# A nanobody against a bacterial HicB-like antitoxin

The starting design is a 118-residue nanobody that lies along a helix of its target, a bacterial HicB-like antitoxin domain protein. All complexes here are modelled, and all binding outcomes are predicted from them rather than measured.

Target: MRYLVIYEPSDDGFGAYVPDLPGCVAVGDTRAEVEQLIREAIALHVADMRASGQPVPPPTTQSELVELQEA

Starting nanobody: QWQLVESGGGLVQAGGSLRLSCTASGFSLKDYVTGWYRQTAGNEREWVAFIYTSGGTNYADSVKGRFTISRDNAKNTVYLQMNSLKPEDTAVYYCAAANVENVDDEHWGQGTPVTVSS

Structure prediction before any mutation:
């Protein structure tokens, strides 16, 4: 199961969130740190959904880089 | 035998404080991300706060500035300090722990009820 993670730089660090898992976020000082933190956040949120008997949302969000051409 | 046991719930007046505890036995919380979730009578479930293995924390917007999560590795316990409580904080609070290196290694408690009266 592979969820898309969005990373966003900030003035003094990085943030991450998972579009298919509401509330699944992480913040940290570096991109590498946040990569580890968001994995933990995903594991915890999936564990909670299983504990509550909720279906785990499937990873459906996709991303694409679109190149803009200049004349 | 692994176990997560929540405690510290109860009845409190609005504006009051409670401290919830989540104590693990059979495994060490220092290797787990641990968090609090709450479920209201309408079957609405939401995350409240969690603490990473690194010690970093994250909070839901509805509780920022009022709740503080912390971990005491020597006591194998995660705490949720809840201040300035409101009636909308009324819920059963659940503690959960997960380990990213082993997806089958997840734990949760049976819940501790919190009632905030107006």
């Amino acid at each position: 199961m592979r969820y898309l993670v969005i990373y966003e730089p900030s003035d003094d660090g990085f943030g991450a969130y998972v579009p298919d898992l509401p509330g699944c976020v992480a913040v940290g000082d570096t991109r590498a740190e946040v990569e580890q933190l968001i994995r933990e956040a995903i594991a915890l949120h999936v564990a909670d959904m299983r504990a509550s008997g909720q279906p785990v949302p499937p990873p459906t969000t996709q991303s694409e880089l679109v190149e803009l051409q200049e004349a | 035998q692994w176990q997560l046991v929540e405690s510290g719930g109860g009845l409190v007046q609005a504006g009051g404080s409670l401290r919830l505890s989540c104590t693990a036995s059979g495994f060490s919380l220092k290797d787990y991300v641990t968090g609090w979730y709450r479920q209201t009578a309408g079957n609405e479930r939401e995350w409240v706060a969690f603490i990473y293995t690194s010690g970093g924390t994250n909070y839901a917007d509805s509780v920022k500035g009022r709740f503080t999560i912390s971990r005491d590795n020597a006591k194998n316990t995660v705490y949720l300090q809840m201040n300035s409580l409101k009636p909308e904080d009324t819920a059963v609070y659940y503690c959960a722990a997960a380990n990213v290196e082993n997806v089958d290694d997840e734990h949760w408690g049976q819940g501790t009820p919190v009632t905030v009266s107006s």

Numbering is sequential along each chain and follows no antibody scheme. The binder's Val33, Tyr37, Phe50 and Ala98 surround target Leu44, while its Val33, Tyr52, Thr53 and Val100 gather around target Glu40. On one flank, Tyr52 and Asn58 of the binder's CDR2 loop hydrogen-bond to the backbone of target Val25. On the other, binder Arg45 and Glu106 form salt bridges with target Asp48 and Arg50, respectively. Each mutant is built on and compared with the baseline, the best design so far.

## Lysine in place of Val33, arginine in place of Val100

For this pair, the model expects binding to fall sharply. The valines rest against target Arg39, Glu40 and Leu44, and the mutant finds no reliable placement. Long cations may crowd this surface despite the nearby glutamate, though neither mutation can be singled out.

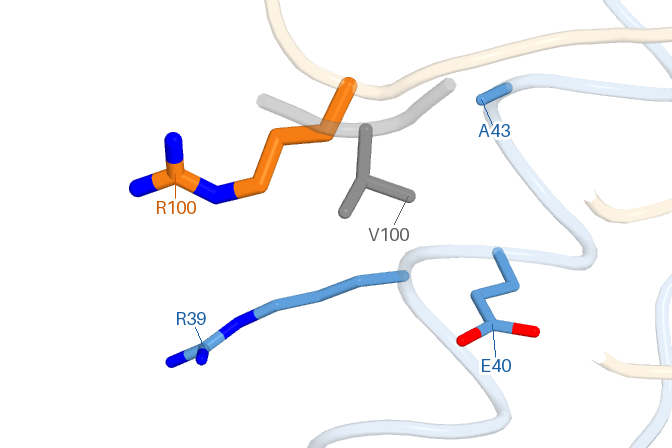
Arginine (orange) in place of Val100 (gray), overlaid on the baseline pose beside target Arg39, Glu40 and Ala43 (blue). These views use one predicted model apiece and draw its polar contacts as dashes; the text follows the consensus of the predictions, so the two can differ.

## Lysine in place of Ser54, aspartate in place of Ala98

Under these mutations, the interface is predicted to become much weaker. Binder Ser54 only grazes target Leu37, whereas Ala98 sits against target Ala43 and Leu44. No dependable complex emerges. Burying a carboxylate on nonpolar side chains is a plausible cost, but the lysine may contribute.

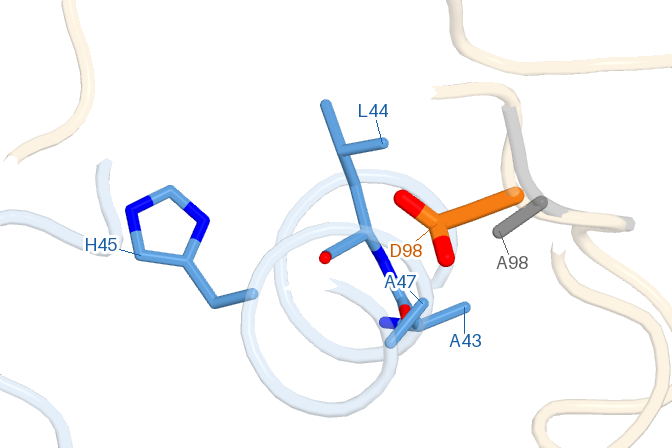
Aspartate in place of Ala98, overlaid on the baseline pose beside target Ala43 and Leu44.

## Arginine in place of Val33

Weighed against the baseline, this mutant is judged far worse in predicted binding. Valine's contacts with target Glu40 and Leu44 give way to an uncertain pose. This CDR1 mutation suffices alone, suggesting that the site cannot house a long, charged side chain.

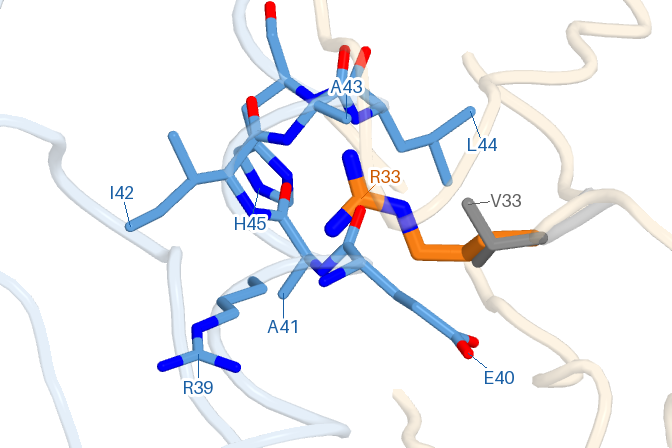
Arginine in place of Val33, overlaid on the baseline pose along target Arg39 to His45.

## Lysine in place of Gly35, asparagine in place of Thr53

Checked in silico, the pair looks like a severe downgrade. Binder Gly35 lies just within reach of target Leu44, and Thr53 hydrogen-bonds to target Glu40 through both backbone and side chain. The mutant cannot be placed reliably, perhaps through crowding, disturbed hydrogen bonds or both.

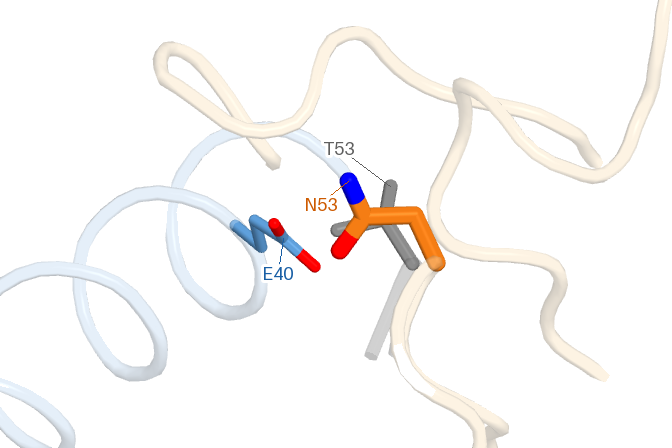
Asparagine in place of Thr53, overlaid on the baseline pose beside target Glu40.

## Leucine in place of Val103

What this CDR3 mutation produces is tighter predicted binding. Valine scarcely reaches target Arg50; leucine bonds to it through the backbone and rests on target Ala43. Binder Asp104 gains a salt bridge to target Arg50, Asn58 a hydrogen bond to the backbone of target Val27, and Trp108 contact with target Ala47, although Val100 leaves target Glu40. The longer side chain seems to help seat the whole binder, and the mutant becomes the baseline.

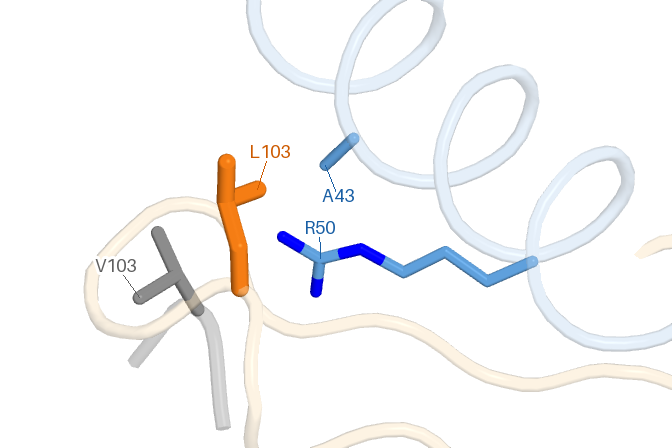
Leucine in place of Val103, with target Ala43 and Arg50.

## Alanine in place of Val33

For this mutation, the model expects binding to hold. Alanine keeps valine's contacts with target Glu40 and Leu44, and binder Arg45 adds a hydrogen bond to target Ser52. Valine's two methyl groups appear dispensable, but the baseline is unchanged.

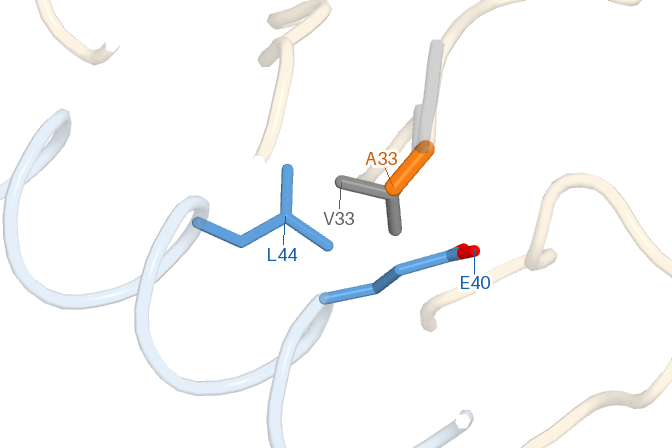
Alanine in place of Val33, with target Glu40 and Leu44.

## Alanine in place of Val100

Under this mutation, the modelled interface becomes weaker. Alanine keeps valine's contact with target Arg39 and adds Glu40, so the cost may lie elsewhere: binder Phe50 leaves target Ala41, and Asn58 loses its bond to target Val27. The baseline keeps valine.

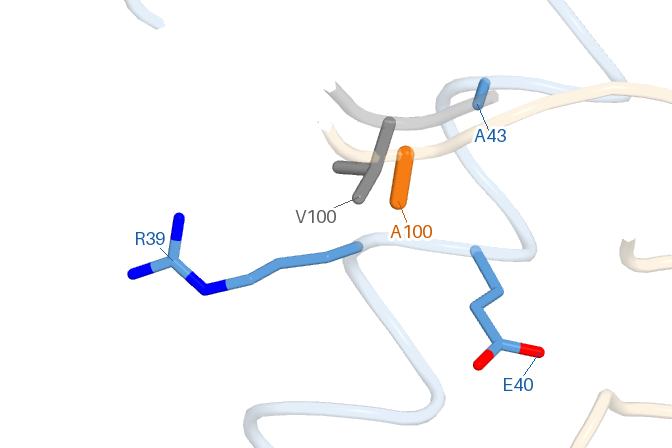
Alanine in place of Val100, with target Arg39, Glu40 and Ala43.

## Methionine in place of Tyr52

Set against the baseline, this mutant is judged far worse in computed binding. Tyrosine lies against target Leu37 and Glu40, and with methionine no trustworthy pose remains. A flexible chain probably cannot replace the broad, rigid face of the ring.

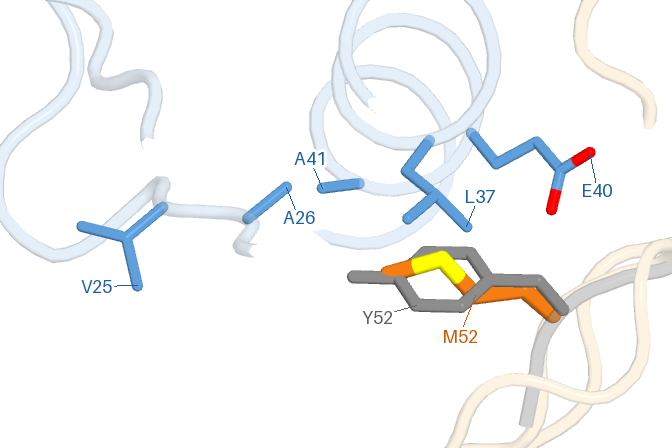
Methionine in place of Tyr52, with target Val25, Leu37 and Glu40.

## Alanine in place of both Val33 and Val100

Tested in silico, the combination looks like an upgrade. Binder Ala33 retains target Glu40 and Leu44, while Ala100 touches target Glu40 as well as Arg39. Binder Tyr37 and Phe50 lose their packing against target Leu44 and Ala41, respectively, but the Asn58 bond survives this time.

Separately, one mutation is neutral and the other harmful. Trimming both may let the loops settle together around target Glu40, although the contacts do not fully explain the gain. Both alanines enter the baseline.

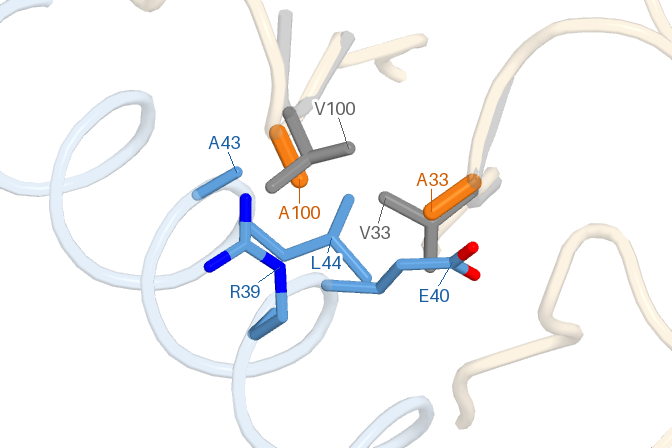
Alanines in place of Val33 and Val100, with target Arg39, Glu40, Ala43 and Leu44.

## Asparagine in place of Ser54

What asparagine produces here is weaker predicted binding. Serine brushes target Leu37, and asparagine only skims target Glu33 and Leu37. These faint contacts do not explain the loss. Serine stays.

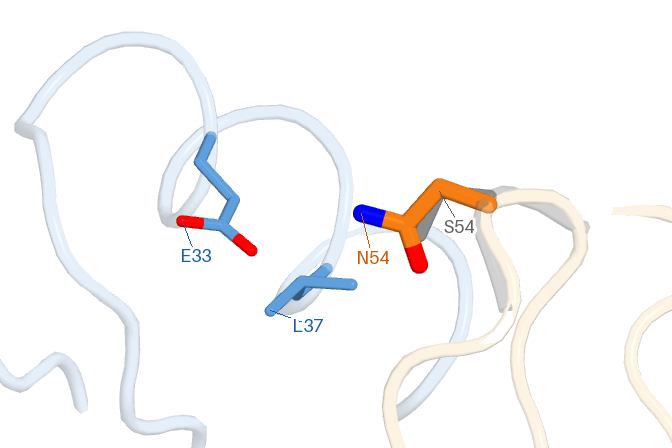
Asparagine in place of Ser54, with target Glu33 and Leu37.

## Tryptophan in place of Gly35, methionine in place of Ala100

For this pair, the model expects a steep fall in binding. The glycine borders target Leu44, the alanine meets target Arg39 and Glu40, and enlarging both leaves no credible complex. Crowding at either site could be responsible.

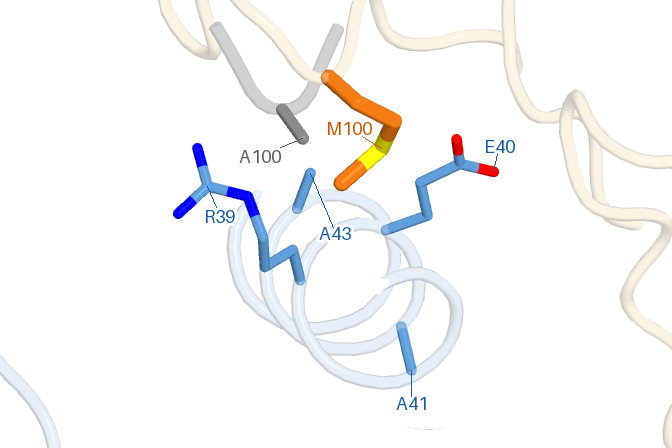
Methionine in place of Ala100, overlaid on the baseline pose beside target Arg39 and Glu40.

## Isoleucine in place of Leu103

With isoleucine, the interface is predicted to be neither stronger nor weaker. The backbone hydrogen bond to target Arg50 persists, while packing shifts from target Ala43 to Arg50. The exchange appears even, and leucine stays.

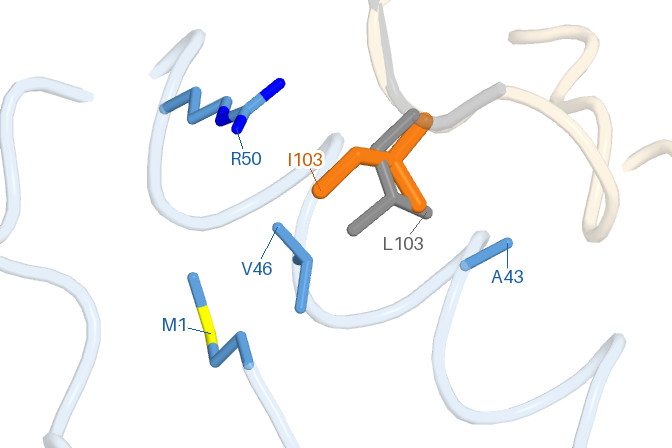
Isoleucine in place of Leu103, with target Met1, Ala43, Val46 and Arg50.

## Glycine in place of Thr53

Compared with the baseline, this mutant is predicted to bind far worse. Threonine presses against target Glu40 and hydrogen-bonds to it; without that side chain, the pose becomes unreliable. Glycine removes the hydroxyl and may also loosen the backbone that supplies the other bond.

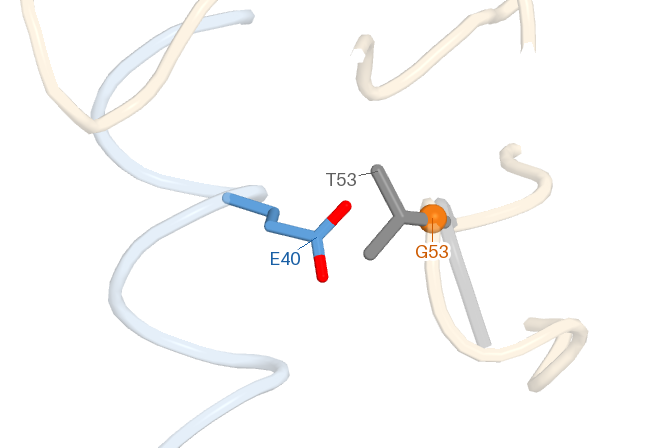
Glycine in place of Thr53, with target Glu40.

## Serine in place of Gly56

Examined in silico, this mutation looks like an improvement. Glycine makes no lasting contact, whereas serine hydrogen-bonds to target Glu33 and leans on Leu37. Binder Phe50 regains target Ala41, and Arg45 adds packing against target Asp48. A small hydrogen-bond donor seems to extend the interface along the helix, and serine joins the baseline.

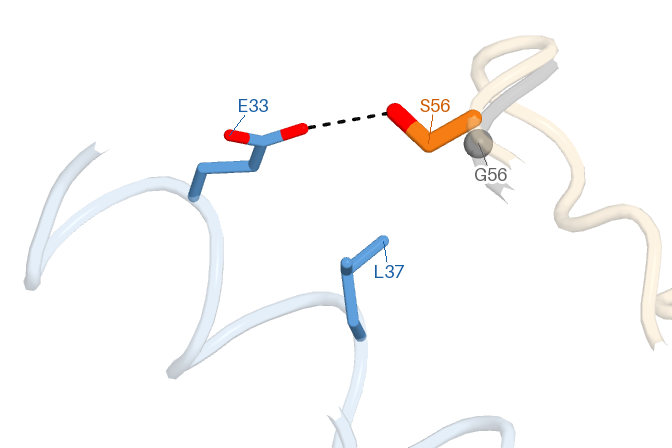
Serine in place of Gly56, with target Glu33 and Leu37.

## Lysine in place of Ser56, phenylalanine in place of Ala98

What this pair produces is much weaker predicted binding. The serine engages target Glu33 and Leu37, the alanine fits against target Ala43 and Leu44, and the mutant has no convincing placement. Lysine could in principle pair with the glutamate, so the bulky ring is the likelier cause, though its effect is not isolated.

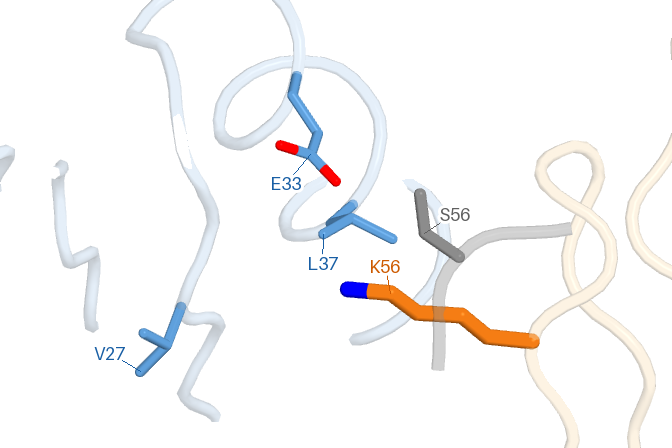
Lysine in place of Ser56, with target Val27, Glu33 and Leu37.

## Phenylalanine in place of Gly35

For this mutation, the model expects binding to drop heavily. Glycine hardly meets target Leu44, yet adding a ring leaves the complex without a reliable pose. Glycine's value probably lies in the room it leaves, consistent with the lysine and tryptophan mutants here.

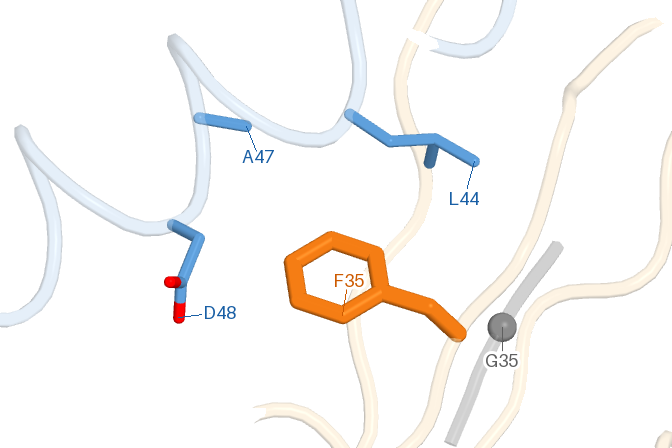
Phenylalanine in place of Gly35, with target Leu44, Ala47 and Asp48.

## Arginine in place of Ser56

Under this mutation, the modelled interface stays about as strong. Arginine trades serine's hydrogen bond for salt bridges to target Asp29 and Glu33, keeps contact with target Leu37 and adds Gly28. The cost of desolvating and ordering a long side chain may offset these gains. Serine stays.

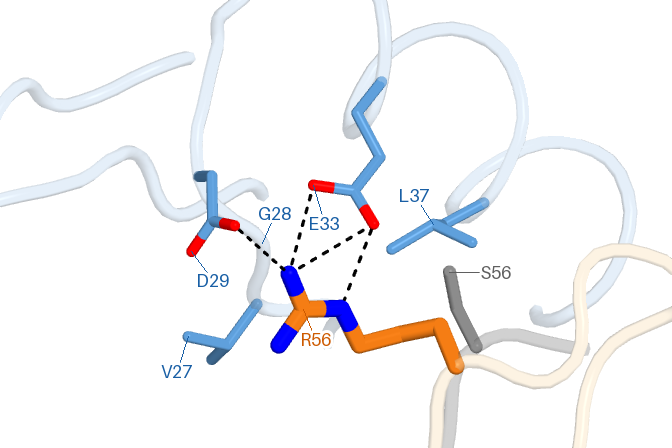
Arginine in place of Ser56, with target Gly28, Asp29, Glu33 and Leu37.

## The resulting design

The best design carries alanine in place of Val33 and Val100, serine in place of Gly56 and leucine in place of Val103. Its interface is modelled with confidence, and its predicted binding is far better than that of the starting design.

Final nanobody: QWQLVESGGGLVQAGGSLRLSCTASGFSLKDYATGWYRQTAGNEREWVAFIYTSGSTNYADSVKGRFTISRDNAKNTVYLQMNSLKPEDTAVYYCAAANAENLDDEHWGQGTPVTVSS

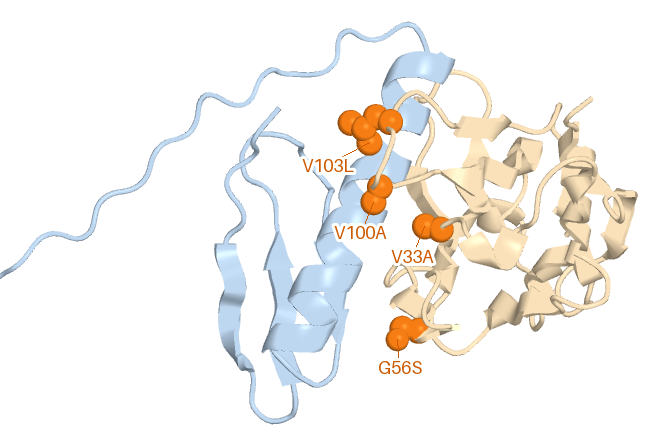
The final complex, with the target pale blue, the binder pale orange and the mutated side chains as orange spheres.

## What this target wants from a binder

The predictions favor small binder residues facing the target helix from Arg39 to Leu44: glycine at 35 and alanine at 33, 98 and 100. The alanines at 33 and 100 help only together, and the case for Ala98 rests on double mutants. Beside them, the predictions favor the ring of binder Tyr52 against target Leu37 and Glu40, and Thr53 as that glutamate's hydrogen-bond partner. Binder Tyr37, Arg45, Trp47, Phe50 and Trp108 cover more of the helix, although no mutant tests them.

The edges appear more tolerant. Leucine or isoleucine suits binder position 103, near target Ala43 and Arg50, and serine or arginine suits position 56, near target Glu33. The predictions disfavor asparagine at 54, loss of the ring at 52 or the side chain at 53, and bulky or charged residues at the small central positions, even where an opposite charge lies close by on the target.